Side-chain changes in a minibinder against an LprI-like domain

Target, a lysozyme inhibitor LprI-like N-terminal domain-containing protein from Pseudomonadota: MQGVPAQSEDTADPIDKALRACLAADRGQSTAGMVECLGIAYEAWDRELNRTYDQLMRSLDQASRDKLRAAQRQWLVFRDADMAFQRQEFVAGNGKYGTLAGVTLASDNVETIRRRVMTLRAYLGPD

Starting binder, 93 residues: GNSSKFSDEDINQLVDIYLEYVAPDMDPEKKEKAKKLSIAEKAEFLKKKAKEYREAIKSGKIKGSAEIERFIRLADLMAFAFMRQAANNLNAQ

A model of the two together, with the target as the first chain:
């Protein structure tokens, strides 16, 4: 039963639907293919992040724009550092996820950027 | 290689991840039983646990963590791949 908008919006997002379609195709049967699908989704979310950020910036007054710009710059620095740490932990060093290391890294990367898009969308409100 | 399907080894690895990092306090006897399940039973076990944790987080009964959320996402990917495999077997009959 659908209740809260966040659940509905998460399941209905075109990028999430495209990811599911990619995973449903023959290539989604392997971990390598899953990584490919997640990479495509990552790039789509990256484009959506830039679009959402630009849209939000146009809707804000100057003081708020300055604050958002500073926050976004720091988030990008964090994202890059976090991805580098995860790559070291999942692939190069720890071995915690074994054969699932590549898929785990790709899945985390998608979730990280997807979550930021949702945060920025929330500032825009229902649109 | 790179073209291998979501394999029995991947499912076994995900069970080990669950038992070691998501539910470390599970009764040792139940952990051993889980490790001895067939691949199909392991897949169902993982799917059930992911659903339970998702519902518990949604309802606020537990606080999500990066490890739990990561487990849920991996289990969803496994379930998706496994469901296609089952559908293919049914069509082959």
């Amino acid at each position: 039963m659908q209740g809260v908008p966040a659940q509905s919006e998460d399941t209905a997002d075109p990028i999430d639907k495209a990811l599911r379609a990619c995973l449903a195709a023959d290539r989604g049967q392997s971990t390598a293919g899953m990584v490919e699908c997640l990479g495509i989704a990552y790039e789509a979310w990256d484009r959506e992040l830039n679009r959402t950020y630009d849209q939000l910036m146009r809707s804000l007054d100057q003081a708020s724009r300055d604050k958002l710009r500073a926050a976004q710059r720091q988030w990008l620095v964090f994202r890059d550092a976090d991805m580098a740490f995860q790559r070291q932990e999942f692939v190069a060093g720890n071995g915690k996820y074994g054969t699932l290391a590549g898929v785990t890294l790709a899945s985390d990367n998608v979730e990280t950027i997807r979550r930021r898009v949702m945060t920025l969308r929330a500032y825009l409100g229902p649109d | 290689g790179n073209s291998s399907k979501f394999s029995d080894e991947d499912i076994n690895q995900l069970v080990d991840i669950y038992l070691e990092y998501v539910a470390p306090d599970m009764d040792p006897e139940k952990k051993e039983k889980a490790k001895k399940l067939s691949i199909a039973e392991k897949a169902e076990f993982l799917k059930k646990k992911a659903k339970e944790y998702r519902e518990a987080i949604k309802s606020g009964k537990i606080k999500g963590s990066a490890e739990i959320e990561r487990f849920i996402r991996l289990a969803d990917l496994m379930a998706f791949a496994f469901m296609r495999q089952a559908a293919n077997n049914l069509n082959a009959q």

The site has a greasy stretch around the target's L23 and M34, a loop running through K96, Y97, T99 and L100, and a polar helix face carrying S107, D108, E111 and R115. The binder reaches it with helices 1 and 4 and its N-terminal loop. All the structures here are modeled, so read every binding effect as a prediction, not a measurement.

Candidate 1 is E9K/D76E/L77M/M78L, which is predicted to make the binder bind better than the start. On helix 4, the old L77 rests against the target's L23 and M34, while methionine keeps L23 and reaches L38 and V103. Binder position 78, previously without a stable partner, now meets M34 and L100 as leucine. E76 only grazes the target's V4, and K9 gives up a contact with T99. Elsewhere, the binder's F6 loses some packing and its E67 loses a hydrogen bond to Y97. Fuller hydrophobic burial probably outweighs those losses, though no single change can take the credit. This becomes the current lead.

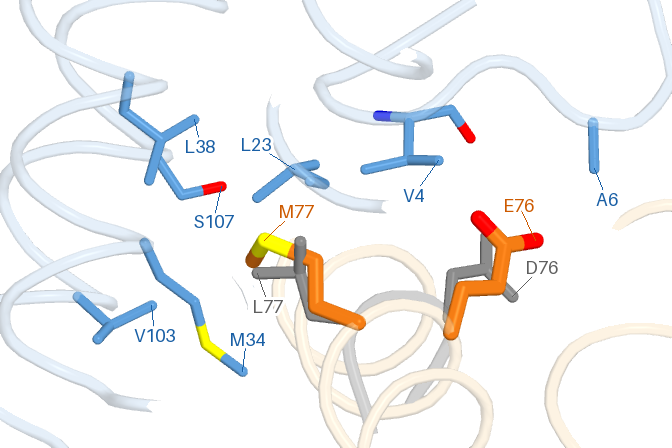
L77M and D76E near the target's V4, L23, M34, L38 and V103, with old side chains gray, new ones orange and target residues blue. Throughout, dashed lines are the polar contacts of just the one model drawn; a bond that most other predictions lack is treated as absent in the text.

Candidate 2 is L14H/R73Q/L74D/Q85A, and as a result predicted affinity drops steeply. The model cannot place this binder reliably, so only the old contacts can guide us. L74 sits against the target's Y97, V103 and T104, a costly place to bury an aspartate. R73 forms a salt bridge with the target's D108, which neutral glutamine cannot do. Both are likelier causes than L14 and Q85, whose contacts are faint. The current lead stays.

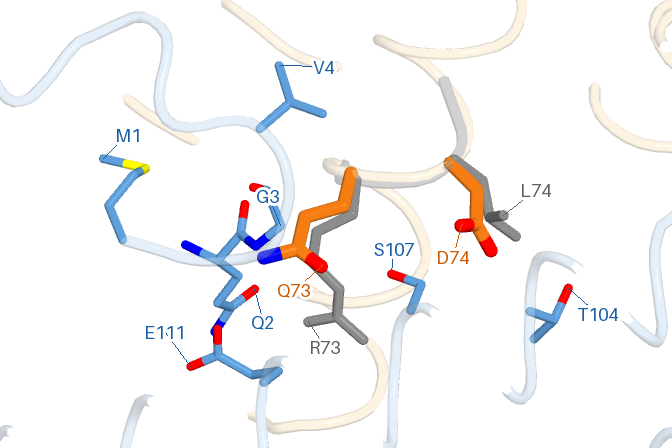
R73Q and L74D laid onto the earlier design's pose, near the target's T104, S107 and E111.

Following S4D/F6L/I17V, candidate 3 is expected to bind more strongly than the current lead. In the N-terminal loop, S4 and F6 only brush the target. Now D4 makes a backbone hydrogen bond to the target's S30, and L6 pairs backbone to backbone with Q29. On helix 1, V17 keeps isoleucine's contacts with the target's K96 and Y97. The binder's K9 also picks up T99, and its A81 picks up Q29. A better-seated loop may be the reason, and all three changes carry forward.

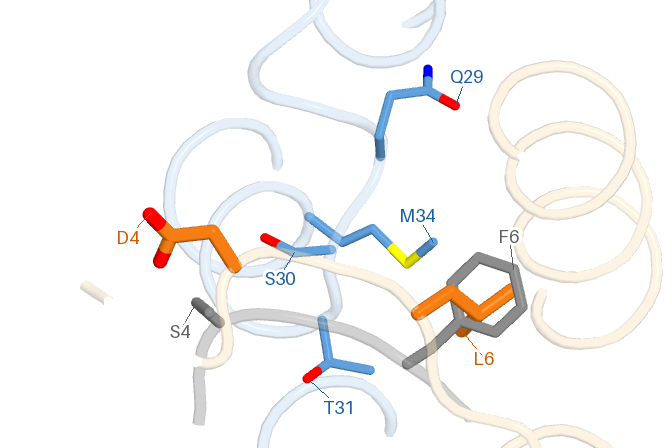
F6L and S4D beside the target's Q29, S30, T31 and M34.

Candidate 4 is R54I/L74E/L78A/R84E, and what it does, basically, is slash predicted binding. No dependable complex emerges. Glutamate puts a charge at 74 again, while alanine removes most of the side chain that L78 lays against the target's M34 and L100. I suspect that damage to the hydrophobic center more than R54, which has no regular partner, or R84, which leans on the target's Q29. None of this is kept.

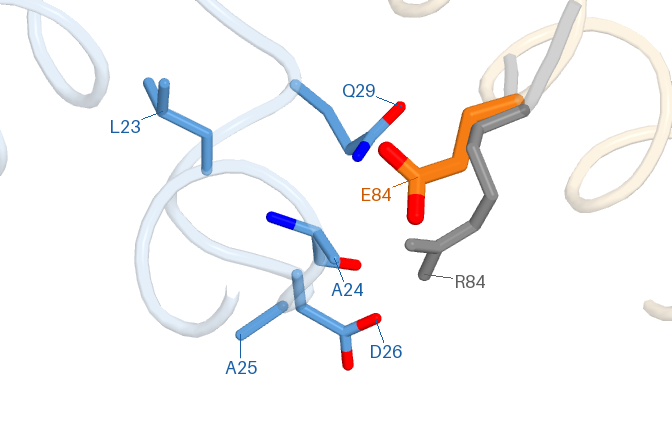
R84E laid onto the earlier design's pose, near the target's A24, D26 and Q29.

Candidate 5, E20N/A81V, is modeled as binding better than the current lead. Binder position 20 makes no lasting contact either way. At 81 on helix 4, alanine reaches only the target's Q29, whereas valine also meets L23 and M34, apparently filling spare room in the greasy patch. The neighboring F80 gains the target's R20 and L23, while R84 lets go of Q29. Valine is the natural explanation, although removing a charge at 20 could contribute. This is the new current lead.

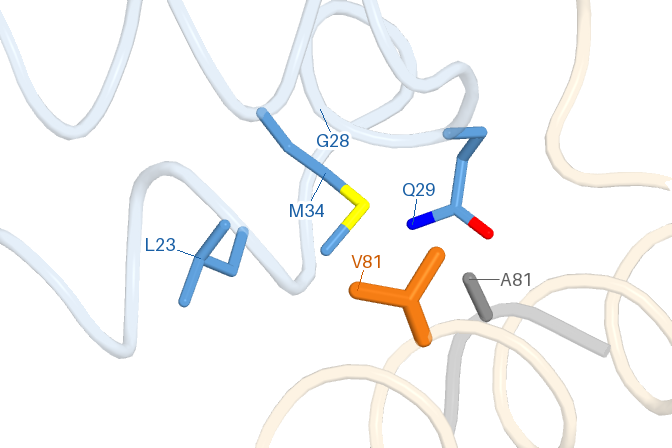
A81V among the target's L23, G28, Q29 and M34.

With S65T/M83E/Q85M in candidate 6, predicted affinity is lost. Binder positions 65 and 83 stay clear of the target. M85 settles against the target's Q29, which glutamine only skims, and the binder's K5 and L6 gain contacts there too. On helix 1, however, K9 loses the target's T99, and D10 loses both its hydrogen bond to T99 and its contact with L100. It looks like a poor trade between two parts of the site, so the current lead stands.

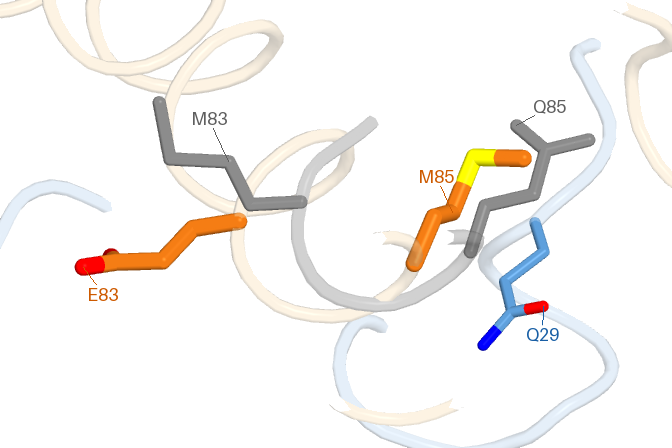
Q85M and M83E, shown with the target's Q29.

After G1S/S3A, candidate 7 is predicted to bind about as strongly as the current lead. Both positions are at the binder's N-terminal tip, and neither holds on to the target before or after. The binder's V17 adds a contact with the target's K96 to no clear effect. The changes are not adopted.

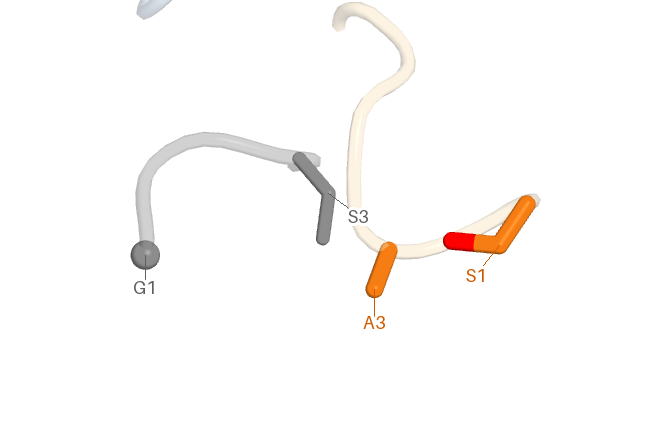
S3A and G1S with the old binder laid onto the new pose and no target residue close enough to draw.

Candidate 8 brings D4K/Q13H/Y21M/R70N, which sharply reduces computed binding. The model finds no convincing arrangement. In the current lead, R70 lies along the target's F90, Y97 and T104 and forms a salt bridge with D108, and asparagine has neither that reach nor that charge. Q13 hydrogen bonds to the backbone of the target's K96 and fits against Y97, G98 and L100. Y21 also leans on K96, while D4 hardly touches S30. With so much disturbed, I can't assign the blame, and the set is dropped.

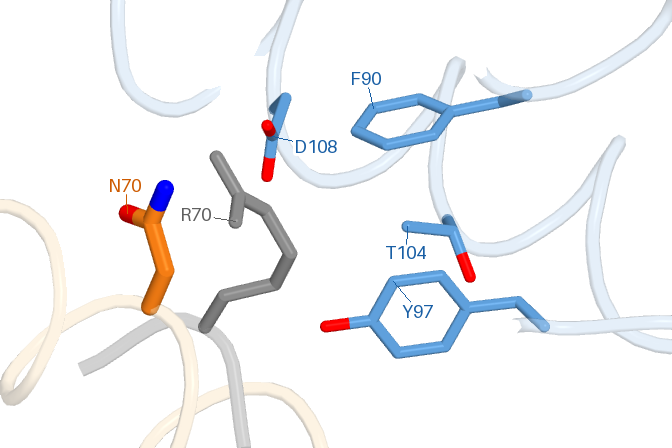
R70N laid onto the earlier design's pose, near the target's F90, Y97, T104 and D108.

Candidate 9, S3A/E44K/R84Q, makes no real difference to predicted binding. A3 gains a backbone hydrogen bond to the target's S30, and position 44 on helix 3 remains out of contact. Glutamine at 84 rests on the target's A24 just as arginine does, which suggests that this edge position needs no positive charge. The current lead is unchanged.

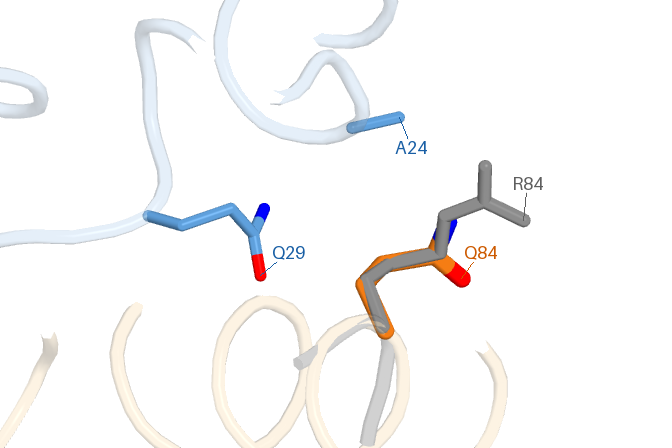
R84Q beside the target's A24 and Q29.

As a result of L6I/Q13I/M77F, candidate 10 loses a great deal of predicted affinity. I6 actually sits more firmly on the target's Q29 to M34 region than leucine does. But I13, with no polar group, keeps the packing and forfeits the hydrogen bond to the target's K96 backbone. F77 reaches the target's L19 and loses V103, while the binder's K9, L14 and V81 lose contacts too. A rigid ring may fit this hollow less well than flexible methionine, compounding the missing bond. The current lead holds.

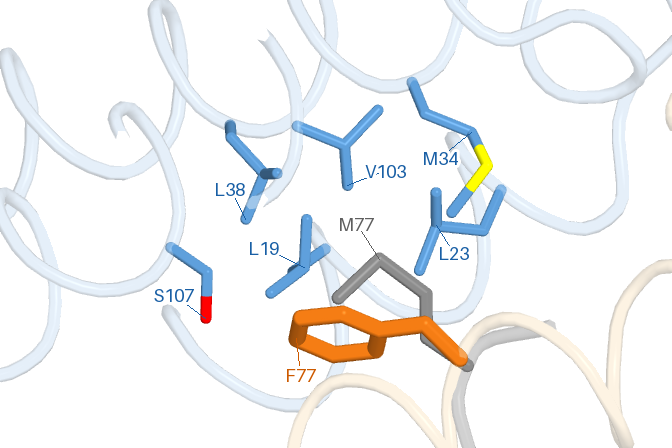
M77F among the target's L19, L23, M34, L38 and V103.

Following K47Y/R70K/R84K, candidate 11 is expected to bind more weakly. Binder position 47 is off the interface, and K84 keeps the contact with the target's A24. Lysine at 70 preserves the salt bridge to the target's D108 and still touches Y97 and T104, but no longer F90. My inference is that charge alone is not enough, and that arginine's longer, flat-ended side chain supplies useful packing. This set is left behind.

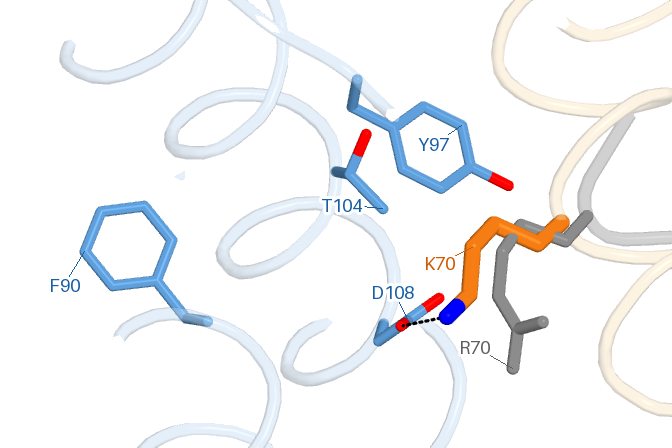
R70K near the target's F90, Y97, T104 and D108.

Candidate 12 is D10T/Q13W/M77I, and its effect is to cut modeled binding severely. T10 keeps aspartate's hydrogen bond to the target's T99 and its contact with L100. Bulky W13 reaches the target's G95 but loses L100 and the bond to the K96 backbone. Shorter, branched I77 merely grazes M34 and S107, giving up methionine's hold on L23, L38 and V103. The losses at 13 and 77 are the probable causes, and the current lead remains.

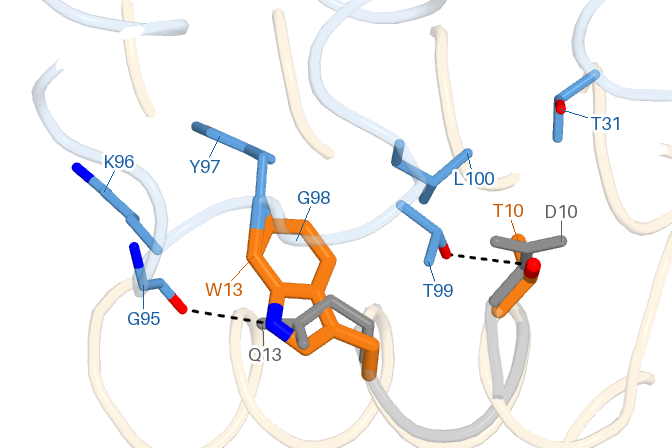
Q13W and D10T along the target's G95 to L100 loop, with T31 also drawn.

Candidate 13, Q13M/R54Y/R73A/R84A, is predicted to bind far worse, and its position on the target is uncertain. Methionine cannot reproduce Q13's hydrogen bond. Alanine at 73 removes the salt bridge to the target's D108, the hydrogen bond to S107 and the packing against E111. Those seem more serious than changing noncontacting R54 or trimming R84 beside the target's A24. Nothing carries forward.

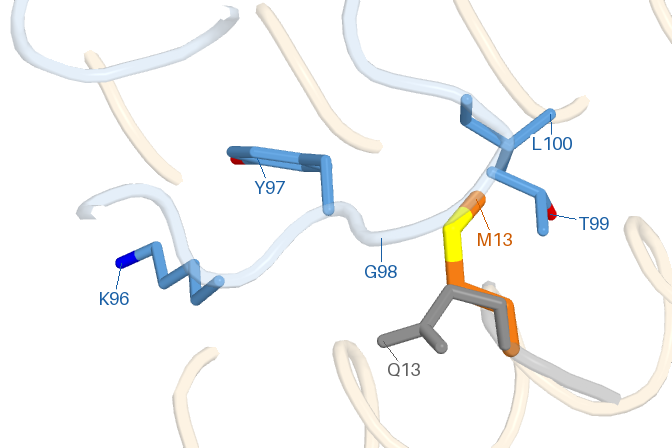
Q13M laid onto the earlier design's pose, beside the target's K96 to L100 loop.

With D4S/Q13L/V81I, candidate 14 gives up some predicted affinity. Position 4 stays marginal. L13 still touches the target's Y97, G98 and L100 but lacks the bond to K96. I81 keeps the target's Q29 and M34 yet loses L23, so a larger side chain does not reach more here. The binder's R84 gains a hydrogen bond to the A24 backbone, but its K9, L14 and L74 each shed a contact. The fit appears looser overall, and the current lead is kept.

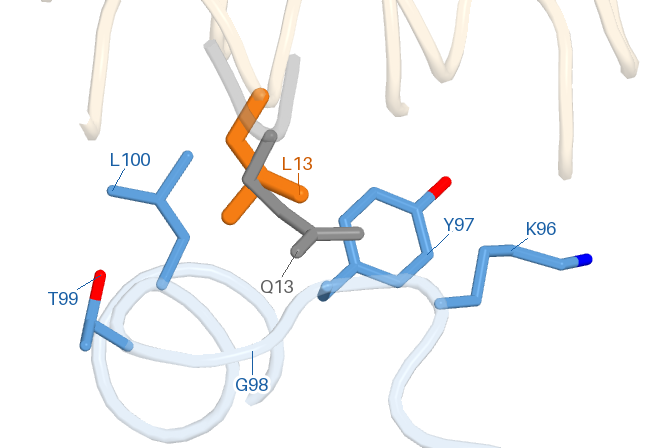
Q13L beside the target's K96, Y97, G98, T99 and L100.

Following F45Y/F82Y, candidate 15 should, by the model, bind about as strongly as before. Each change adds a hydroxyl to a ring, on binder helices 3 and 4 respectively. Neither ring engages the target in either form, which fits the flat result. The current lead stays as it is.

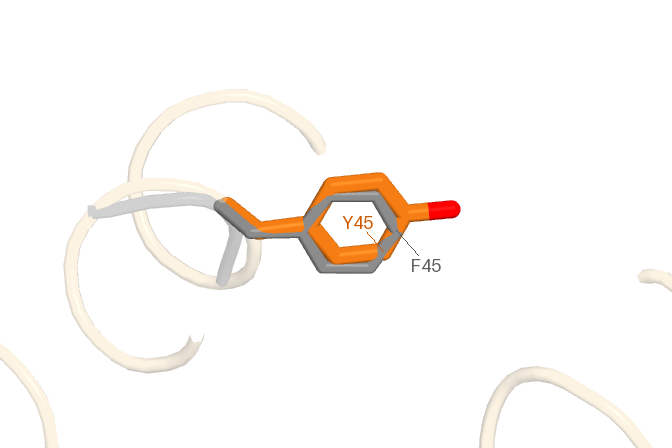
F45Y, with no target residue close enough to draw.

What Q13Y/Y21E/R73S does in candidate 16, basically, is reduce predicted binding drastically. There is no trustworthy complex to inspect. Tyrosine replaces the amide that bonds to the target's K96 backbone, and serine at 73 cannot form the salt bridge to D108. Glutamate at 21 might in principle pair with K96, but it removes the ring resting there and evidently does not rescue the set, which is discarded.

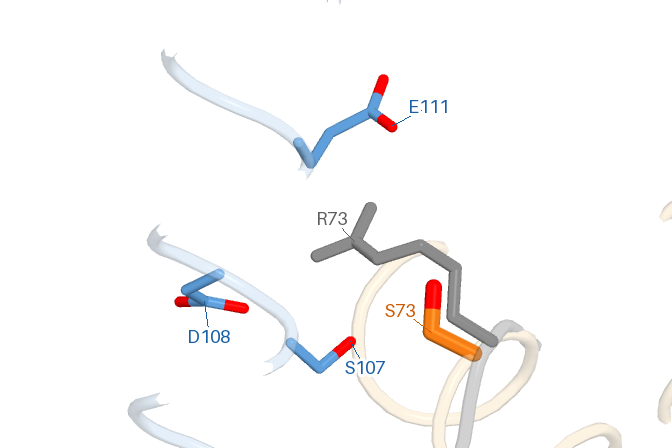
R73S laid onto the earlier design's pose, near the target's S107, D108 and E111.

The best design overall is candidate 5, carrying S4D/F6L/E9K/I17V/E20N/D76E/L77M/M78L/A81V. It is predicted to bind far better than the start, with a confidently modeled interface.

Final binder: GNSDKLSDKDINQLVDVYLNYVAPDMDPEKKEKAKKLSIAEKAEFLKKKAKEYREAIKSGKIKGSAEIERFIRLAEMLAFVFMRQAANNLNAQ

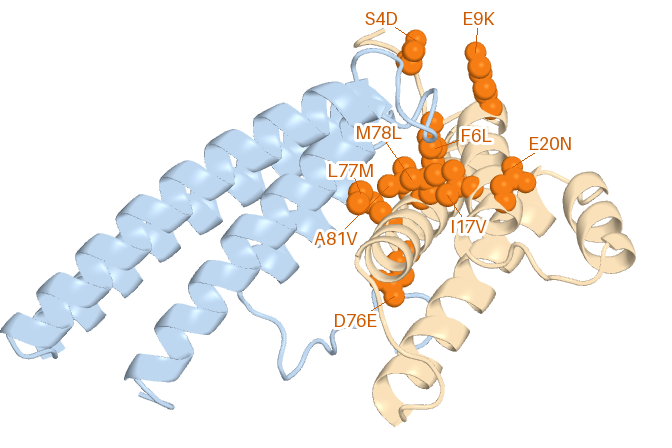
The whole final complex, with the target pale blue, the binder pale orange and side chains that differ from the start as orange spheres.

For this target, the predictions favor a well-fitted hydrophobic face on binder helix 4. That means leucine at 74 against the target's Y97, V103 and T104, flexible methionine at 77 reaching L23, M34, L38 and V103, and leucine at 78 on L100. F80 and a compact valine at 81 complete the cover over L23. Next to that face, they favor arginines at binder positions 70 and 73, which combine packing with salt bridges to the target's D108.

On helix 1, they favor glutamine at 13, bonded to the target's K96 backbone, and a hydrogen-bonding side chain at 10 for T99. The binder's L14, V17, Y21 and E67 also hold that target loop. The N-terminal tip and positions 44, 45, 82 and 84 look more forgiving.

The things to avoid are acids at 74, phenylalanine or isoleucine at 77, replacements for Q13 or the arginines at 70 and 73, and edge contacts gained at the expense of T99 and L100. Since every candidate changes several residues at once, these preferences are inferences from the pattern across candidates.